# Fitting a minibinder to a response regulator

A methionine on one helix of this target, a response regulator from Verrucomicrobium, offers a flexible, sulfur-bearing side chain amid nonpolar and charged neighbours. What should a binder set against such a surface?

The target sequence: MKPVTPKDSLRIFIVEDHEAILKMLSGYLRARGHTVVSACDIGNARQSFPGGQWDLLICDKHLPDGDGWELLLEPTQVPEPPYRVAMSGAATDRDVETALIDGCHHLPKPFGIEQIDAIVKAATHRRAGLACGIPRSENV

The starting binder, 71 residues long: DEEEESEEEEELFMELLDAVLEAIENGDVDKLEYYKRIVKKARKKVKDEELARQFRFLFDIIIEFLKEQSQ

Modelled complex:
């Protein structure tokens, strides 16, 4: 597997408190050539996330300081919001339905490389559409 | 016991993950082949379903990078 070219490199923000999952996901994405920044809770995420332009945001539901999906579902103030991924281990059916209604891609744990590659492909395609002047405020 | 065994297996996973990511960064095919065998063996031993799937993901990462090196 070759790293992506610089123009295909995504800026990815990940919110996950499980060290193994975070390192595995970050390591894989960095090895693919993407820029990855992470936070282990909502508080740290709020300090880092607004300061950047992100192509992809992956956020776990159960974080030490609350429900991380609240970060995904907040109205954005940026002109080009990221592709949003709602990650979960033990989400209820209602939680999943809420994320889907708000246009987030749901990623249940455990996941595989194929699911991550599909998310990256979708985020890349969305960014390419925005660069061509086709505005999309949601993932679709 | 089960709690000690699971804790030991998580430590093994984290050590293997670090080693694999380092080997990928260095392009060290010999180490990746070695870790592939170790991860495959560990997968078969692990009883916790979530941890077993984490080992599966790690195995798949190794396979993807080995394919790239064989071109």
């Amino acid at each position: 597997m070759k790293p992506v070219t610089p123009k295909d490199s995504l800026r990815i923000f990940i919110v996950e408190d499980h060290e193994a999952i975070l390192k595995m996901l970050s390591g894989y994405l960095r090895a693919r050539g993407h820029t990855v920044v992470s936070a282990c809770d909502i508080g740290n995420a709020r300090q880092s996330f607004p300061g950047g332009q992100w192509d992809l945001l992956i956020c776990d539901k159960h974080l030490p300081d609350g429900d991380g999906w609240e970060l995904l579902l907040e109205p954005t103030q940026v002109p080009e919001p990221p592709y949003r991924v709602a990650m979960s281990g033990a989400a209820t059916d209602r939680d999943v339905e809420t994320a889907l209604i708000d246009g987030c891609h749901h990623l249940p744990k455990p996941f595989g490389i194929e699911q991550i590659d599909a998310i990256v492909k979708a985020a890349t395609h969305r960014r390419a559409g925005l660069a061509c002047g086709i505005p999309r405020s949601e993932n679709v | 016991d089960e709690e000690e065994e699971s804790e030991e297996e998580e430590e093994l996973f984290m050590e293997l993950l670090d080693a694999v990511l380092e080997a990928i960064e260095n392009g060290d095919v010999d180490k990746l082949e070695y870790y592939k065998r170790i991860v495959k063996k560990a997968r078969k031993k692990v009883k916790d379903e979530e941890l077993a799937r984490q080992f599966r993901f790690l195995f798949d990462i190794i396979i993807e990078f080995l394919k790239e090196q064989s071109q």

Every structure and outcome here is computed, with predicted complexes judged at their interface, and nothing is measured.

The binder meets the target with its first and third helices. Swaps are always in the binder, and each variant is made from the incumbent, the best design so far.

## 1. Positions 68 and 71

The binder's Glu68, late in helix 3, hydrogen-bonds to the backbone of target Met1 and Lys2, while Gln71 has no steady partner. What is the expected outcome of changing glutamate 68 to leucine and glutamine 71 to methionine?

Probably diminished binding. Leu68 still touches both residues, but its hydrocarbon side chain cannot hydrogen-bond, which may explain the loss.

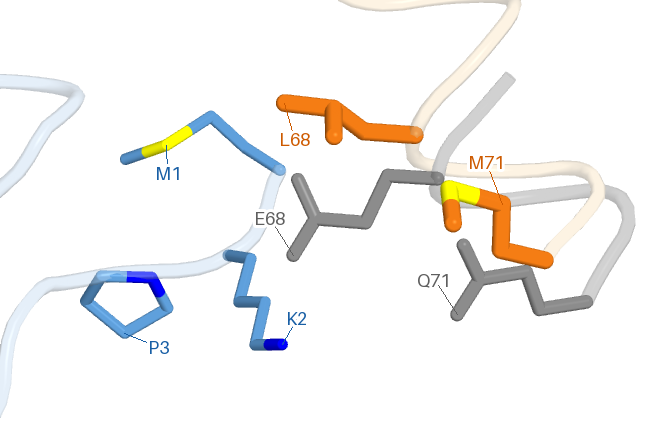
Glutamate 68 to leucine and glutamine 71 to methionine, with old side chains gray, new ones orange, and target Met1, Lys2 and Pro3 blue. The close-ups each come from a single predicted structure, whose polar contacts are dashed; the description keeps to bonds found in a majority of the models.

## 2. Positions 17 and 65

Leu17 in helix 1 lies against target Lys23 and Met24, and Phe65 in helix 3 against target Met1 and Ala31. What's the verdict on leucine 17 to glutamine with phenylalanine 65 to tyrosine?

Strongly unfavourable, with much weaker predicted binding. The binder can no longer be placed reliably. Both swaps bring polar groups into largely nonpolar contacts, and either could be responsible.

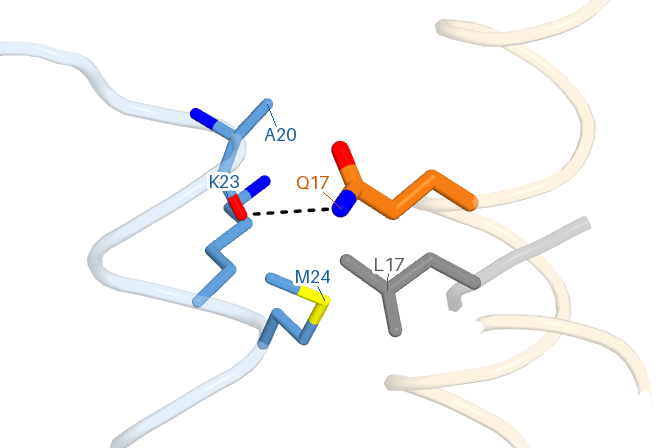
Leucine 17 to glutamine, beside target Ala20, Lys23 and Met24.

## 3. Positions 21 and 57

Leu21 in helix 1 covers target Gly27, while Phe57 in helix 3 nestles among target Met24, Phe111, Gly112, Ile113 and Ile116. Is changing leucine 21 to threonine and phenylalanine 57 to leucine harmful or helpful?

Harmful, the prediction says. Thr21 loses contact and Leu57 misses the isoleucines, although binder Gln54 gains target Met24. The smaller side chains probably leave space unfilled.

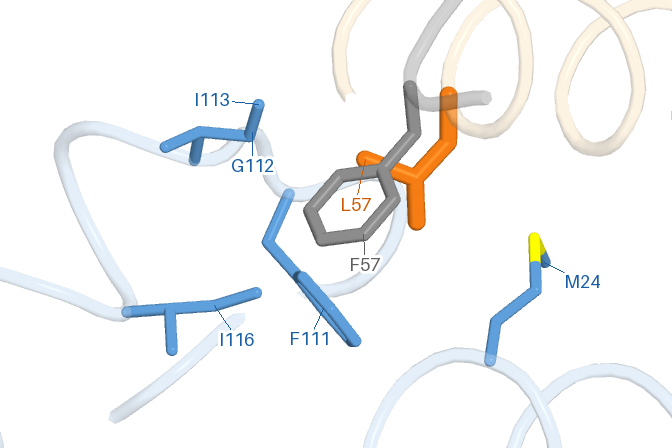
Phenylalanine 57 to leucine, among target Met24, Phe111, Ile113 and Ile116.

## 4. Positions 54 and 65

Gln54 in helix 3 only grazes target His18, Ala20, Ile21 and Met24, while Phe65 meets target Met1 and Ala31. Following glutamine 54 to glycine and phenylalanine 65 to histidine, how does the binder compare with the incumbent?

It is predicted to bind far worse. Gly54 has no steady contact and His65 loses Ala31, though binder Glu68 gains a salt bridge to target Arg32. Glycine may loosen the helix, and histidine may be too polar here.

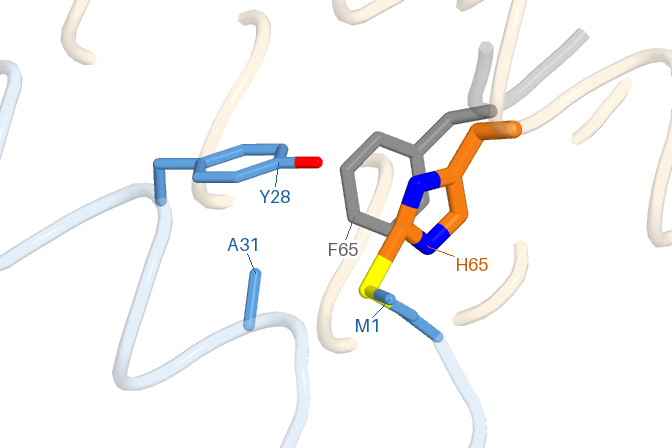
Phenylalanine 65 to histidine, near target Met1, Tyr28 and Ala31.

## 5. Positions 18 and 68

Asp18 in helix 1 forms a salt bridge with target Lys23, and Glu68 holds the target backbone at Met1 and Lys2. What should we expect from aspartate 18 to asparagine and glutamate 68 to serine?

Probably weaker binding. Asn18 trades the salt bridge for a hydrogen bond, and Ser68 reaches only Met1. Lost charge and lost length are both plausible causes.

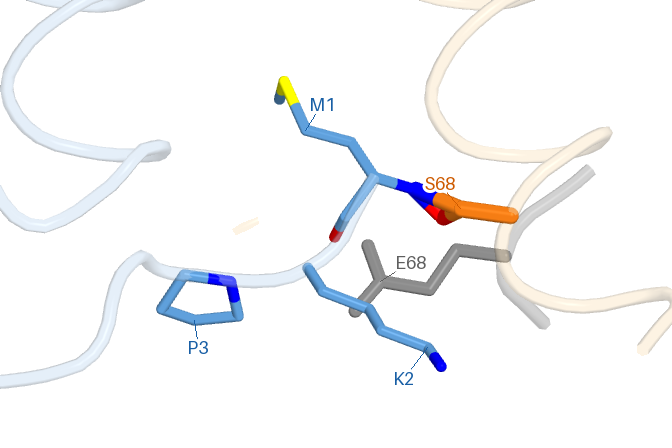
Glutamate 68 to serine, beside target Met1, Lys2 and Pro3.

## 6. Positions 21 and 54

Binder Leu21 rests on target Gly27, and Gln54 skims the surface around target Met24. What's the verdict on leucine 21 to methionine with glutamine 54 to serine?

Unfavourable, with weaker modelled binding. Met21 keeps Gly27 and Ser54 brushes Met24, but binder Phe57 loses target Ile116, perhaps reflecting a small shift in fit.

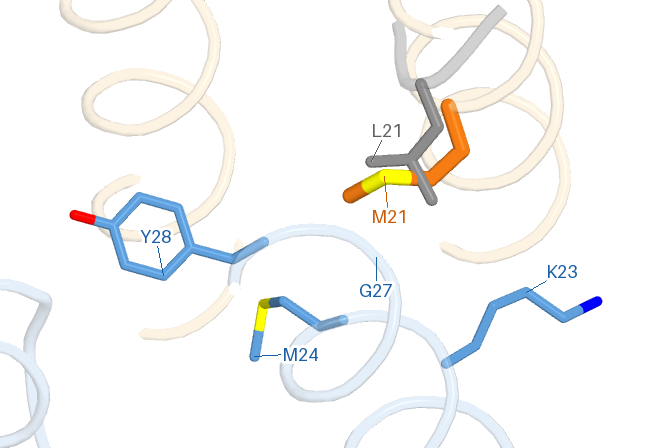
Leucine 21 to methionine, near target Lys23, Met24, Gly27 and Tyr28.

## 7. Positions 21 and 68

Take binder Leu21 again, over target Gly27, and Glu68, at the target's amino terminus. Does changing leucine 21 to valine and glutamate 68 to aspartate harm or help the complex?

It does great harm in the prediction, which yields no dependable arrangement of the pair. Each swap keeps the chemical class but shortens the side chain, so reach may matter, as may these residues' poorer helix-forming tendency.

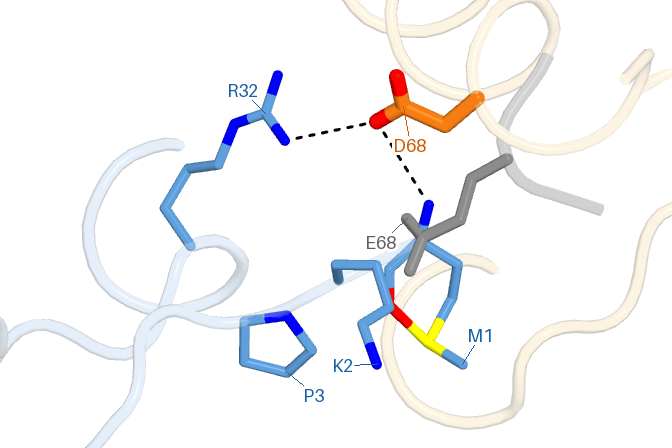
Glutamate 68 to aspartate, near target Met1, Lys2 and Arg32.

## 8. Positions 60 and 65

In helix 3, Asp60 touches target Ile113, and Phe65 touches target Met1 and Ala31. After aspartate 60 to phenylalanine and phenylalanine 65 to tryptophan, how does the binder compare?

It is expected to bind far worse than the incumbent. The added bulk may not fit, but the placement is too uncertain for contacts to tell us.

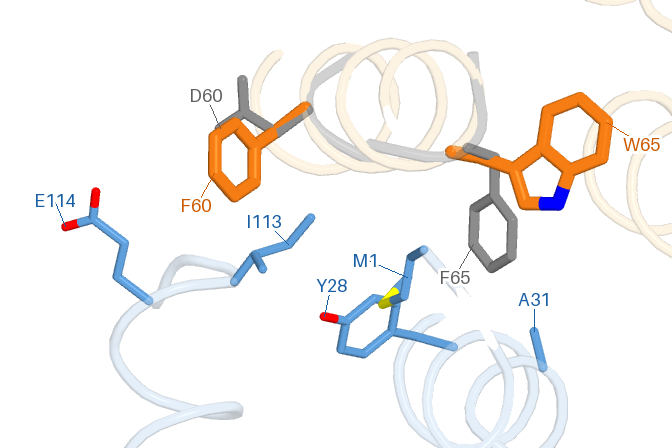
Aspartate 60 to phenylalanine and phenylalanine 65 to tryptophan, overlaid on the earlier design's pose near target Met1, Ala31 and Ile113.

## 9. Positions 52 and 61

Also in helix 3, Ala52 has no steady partner, while Ile61 contacts target Tyr28 and Ile113. What is the expected outcome of alanine 52 to lysine and isoleucine 61 to methionine?

Probably much improved binding, and this variant becomes the incumbent. Met61 keeps Tyr28 and gives up Ile113, while binder Phe57 gains target Tyr28 and binder Gln54 gains target Met24. Unbranched methionine may let its neighbours settle closer. Lys52 makes no lasting contact, but an indirect contribution remains possible.

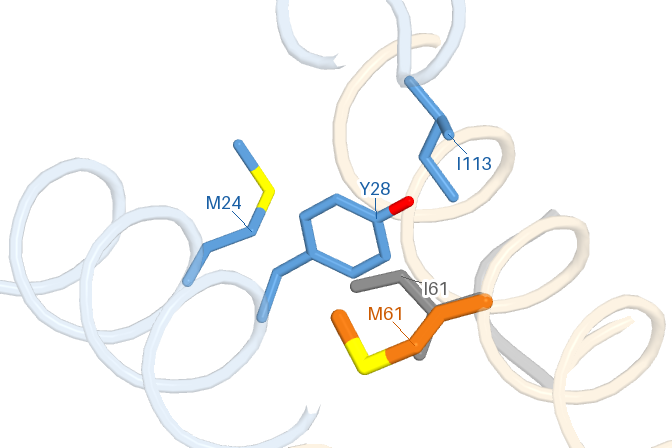
Isoleucine 61 to methionine, among target Met24, Tyr28 and Ile113.

## 10. Positions 57 and 64

Binder Phe57 now spans target Met24, Tyr28, Phe111, Gly112, Ile113 and Ile116, and Glu64, further along helix 3, grazes target Arg32. What's the verdict on phenylalanine 57 to leucine with glutamate 64 to aspartate?

Very unfavourable, with far weaker predicted binding. Leu57 loses Tyr28 and Ile116. Asp64 forms a salt bridge with Arg32 and binder Met61 gains Met24, but these apparently cannot replace the ring.

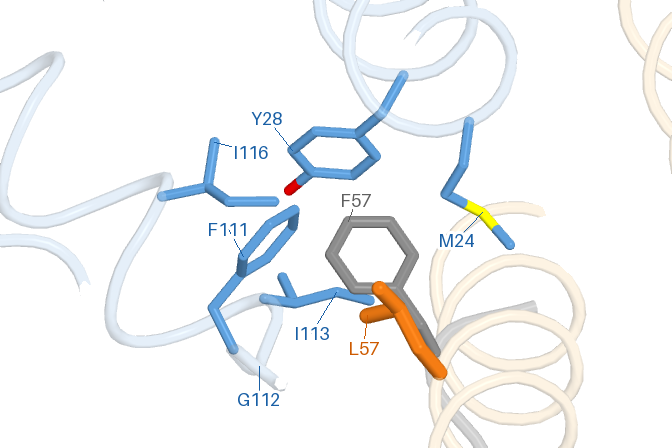
Phenylalanine 57 to leucine, among target Met24, Tyr28, Phe111 and Ile116.

## 11. Positions 10 and 13

In helix 1, Glu10 hydrogen-bonds to target His18 and touches Ala20, while Phe13 covers target Ala20 and Met24. Is changing glutamate 10 to aspartate and phenylalanine 13 to asparagine harmful or helpful?

Very harmful, as modelled. Neither new residue holds a steady contact, probably because both are too short and asparagine suits a nonpolar patch poorly.

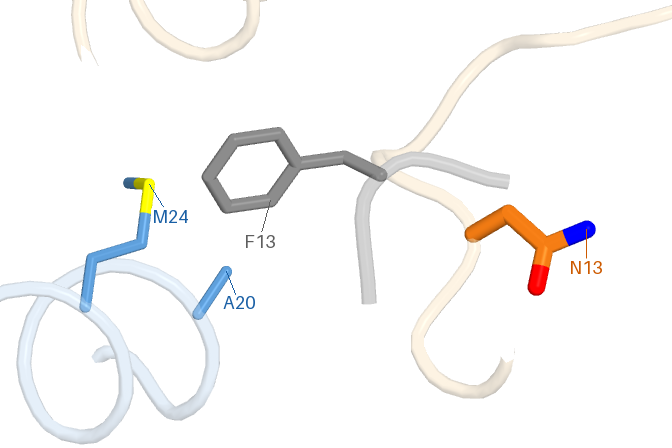
Phenylalanine 13 to asparagine, beside target Ala20 and Met24.

## 12. Positions 13 and 68

Binder Phe13 covers target Ala20 and Met24, and in this incumbent Glu68 touches target Met1 and pairs with target Arg32. Following phenylalanine 13 to tryptophan and glutamate 68 to glutamine, how does binding compare?

It is predicted to be far worse. Trp13 keeps the same partners, but neutral Gln68 loses the salt bridge. Binder Gln54 and Phe57 lose target Met24 and Ile116 respectively, though Asp18 gains contact with target Lys23. Either the missing charge or the larger ring could be responsible.

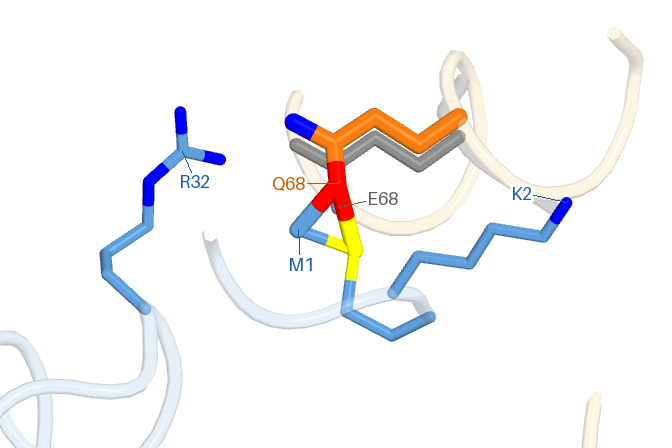
Glutamate 68 to glutamine, near target Met1, Lys2 and Arg32.

## 13. Positions 17 and 65

Binder Leu17 leans on target Lys23 and Met24, and Phe65 on target Met1, Ala31 and Arg32. What should we expect from leucine 17 to asparagine and phenylalanine 65 to isoleucine?

Probably greatly diminished binding. Asn17 only skims its partners and Ile65 just brushes Met1, suggesting that both helices lose nonpolar support.

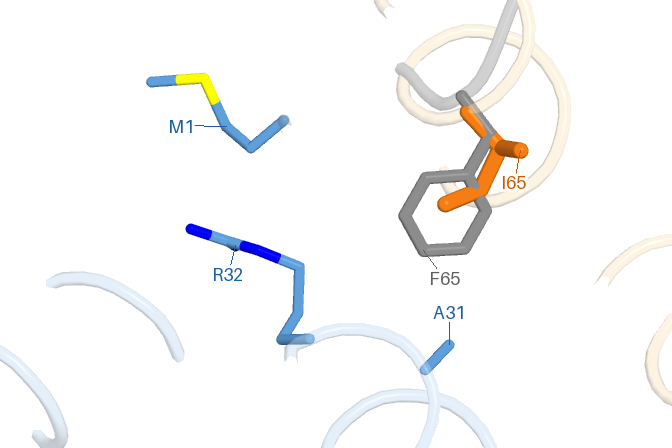
Phenylalanine 65 to isoleucine, near target Met1, Ala31 and Arg32.

## 14. Positions 57 and 65

Binder Phe57 reaches from target Met24 and Tyr28 across to Ile116, while Phe65 meets target Met1, Ala31 and Arg32. What's the verdict on phenylalanine 57 to valine with phenylalanine 65 to valine?

Strongly unfavourable for computed binding. Val57 retains only target Met24 and Ile113, Val65 only Met1, and binder Gln54 loses Met24. Valine seems too small, and binder Glu64 now sits near target Asp117, where like charges may repel.

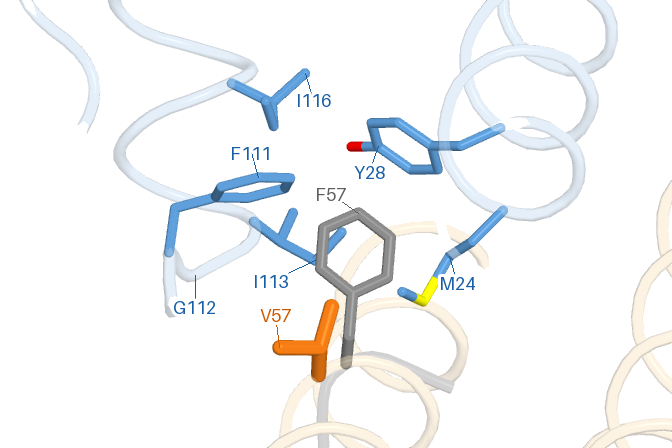
Phenylalanine 57 to valine, among target Met24, Tyr28, Ile113 and Ile116.

## 15. Positions 57 and 68

Binder Phe57 occupies that same nonpolar patch, and Glu68 pairs with target Arg32 beside Met1. Is changing phenylalanine 57 to tryptophan and glutamate 68 to tryptophan harmful or helpful?

Very harmful, by prediction. Trp57 keeps all the old partners, while Trp68 lies along target Met1, Lys2 and Pro3 without the salt bridge. Binder Asp60 also loses target Ile113. Lost charge or crowding could explain the result.

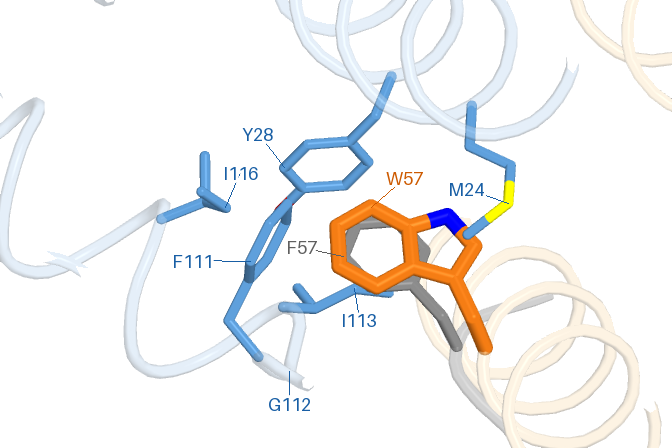
Phenylalanine 57 to tryptophan, among target Met24, Tyr28, Phe111 and Ile113.

## 16. Positions 53 and 64

In helix 3, Arg53 touches target Pro110, and Glu64 grazes target Arg32. Following arginine 53 to tryptophan and glutamate 64 to leucine, how does the binder compare with the incumbent?

It is predicted to bind better, and both swaps carry forward. Trp53 contacts target Ile21, Met24, Lys109, Pro110 and Phe111, and hydrogen-bonds to the Phe111 backbone. Leu64 meets target Tyr28, and binder Glu50 hydrogen-bonds to target His18. These gains apparently outweigh binder Phe57 and Asp60 losing target Ile116 and Ile113 respectively.

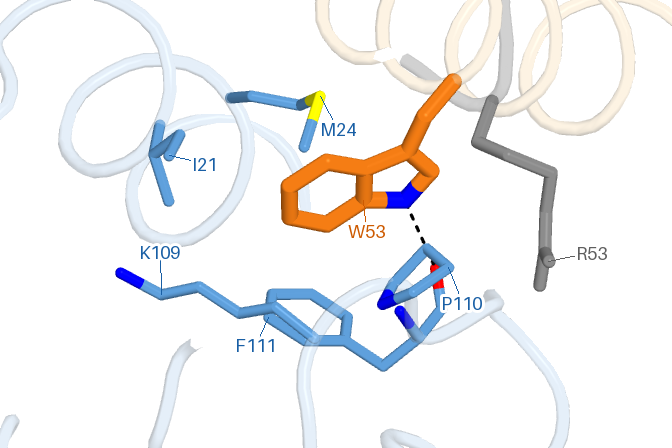
Arginine 53 to tryptophan, among target Ile21, Met24, Lys109, Pro110 and Phe111.

## 17. Positions 54 and 60

Binder Gln54 rests against target Met24, and Asp60 scarcely reaches target Ile113. What is the expected outcome of glutamine 54 to leucine and aspartate 60 to asparagine?

Probably unchanged binding, so the incumbent stays. Both contacts persist, suggesting that neither depends on the original amide or charge.

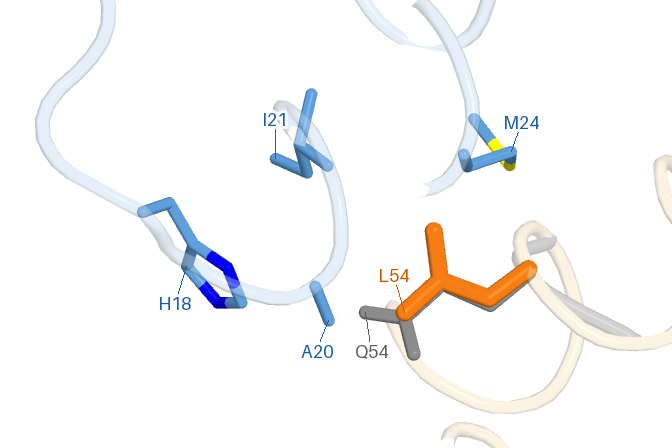
Glutamine 54 to leucine, near target His18, Ala20, Ile21 and Met24.

## 18. Positions 14 and 59

Met14 in helix 1 lies across target Glu19, Ala20 and Lys23, while Phe59 in helix 3 has no steady target partner. What's the verdict on methionine 14 to leucine with phenylalanine 59 to histidine?

Neutral, with predicted binding about the same, and neither swap is kept. Leu14 retains only Ala20, which binder Glu10 now also touches, perhaps compensating. His59 stays off the target.

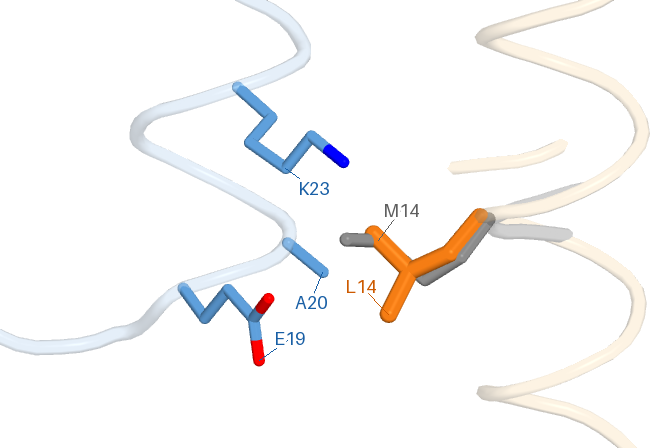
Methionine 14 to leucine, beside target Glu19, Ala20 and Lys23.

## 19. Positions 14 and 39

Binder Met14 has those same partners, and Val39 in helix 2 makes no lasting target contact. Is changing methionine 14 to leucine and valine 39 to alanine harmful or helpful?

Neither: the prediction is roughly neutral, and the incumbent stands. Leu14 touches target Glu19 and Ala20, Ala39 remains uninvolved, and binder Glu50 loses its hydrogen bond to target His18. Methionine's reach to target Lys23 again seems dispensable.

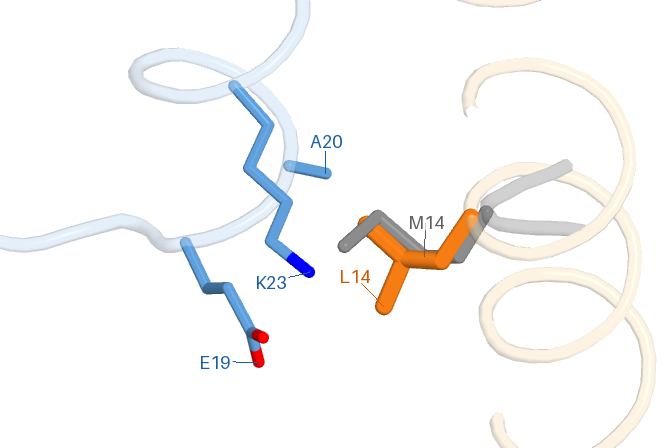
Methionine 14 to leucine, with target Glu19, Ala20 and Lys23.

## What does this target want?

The best design carries alanine 52 to lysine, arginine 53 to tryptophan, isoleucine 61 to methionine and glutamate 64 to leucine. It is predicted to bind far better than the start, with a confidently modelled interface.

Its sequence: DEEEESEEEEELFMELLDAVLEAIENGDVDKLEYYKRIVKKARKKVKDEELKWQFRFLFDMIILFLKEQSQ

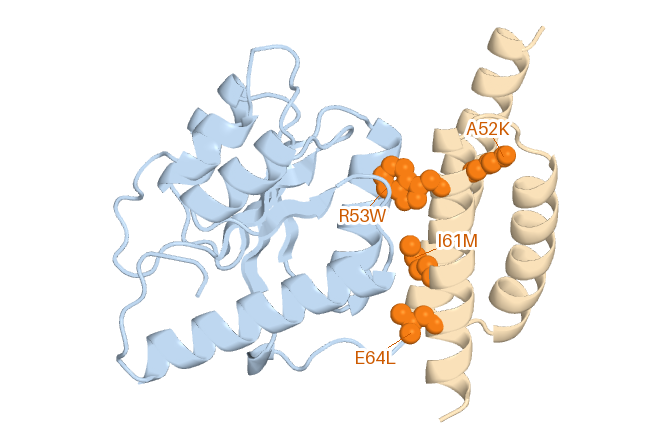
The final complex, with the target pale blue, the binder pale orange and side chains that differ from the start as orange spheres.

Because swaps come in pairs, lessons about single positions are inferences. The predictions favour broad nonpolar coverage of target Met24, Tyr28 and the loop around Phe111. Binder helix 3 supplies it through Trp53, which also bonds to the loop backbone, phenylalanines at 57 and 65, and Met61 and Leu64 against the tyrosine. Helix 1 adds Phe13, Leu17 and Leu21.

At the edges, the predictions favour acidic binder residues: Asp18 for target Lys23, and a full-length Glu68 for target Arg32 and the amino-terminal backbone. Leucine appears tolerated at binder positions 14 and 54. The predictions argue against shrinking the main nonpolar side chains or making them polar, removing those edge charges, and assuming that tryptophan will improve on a phenylalanine that already fits.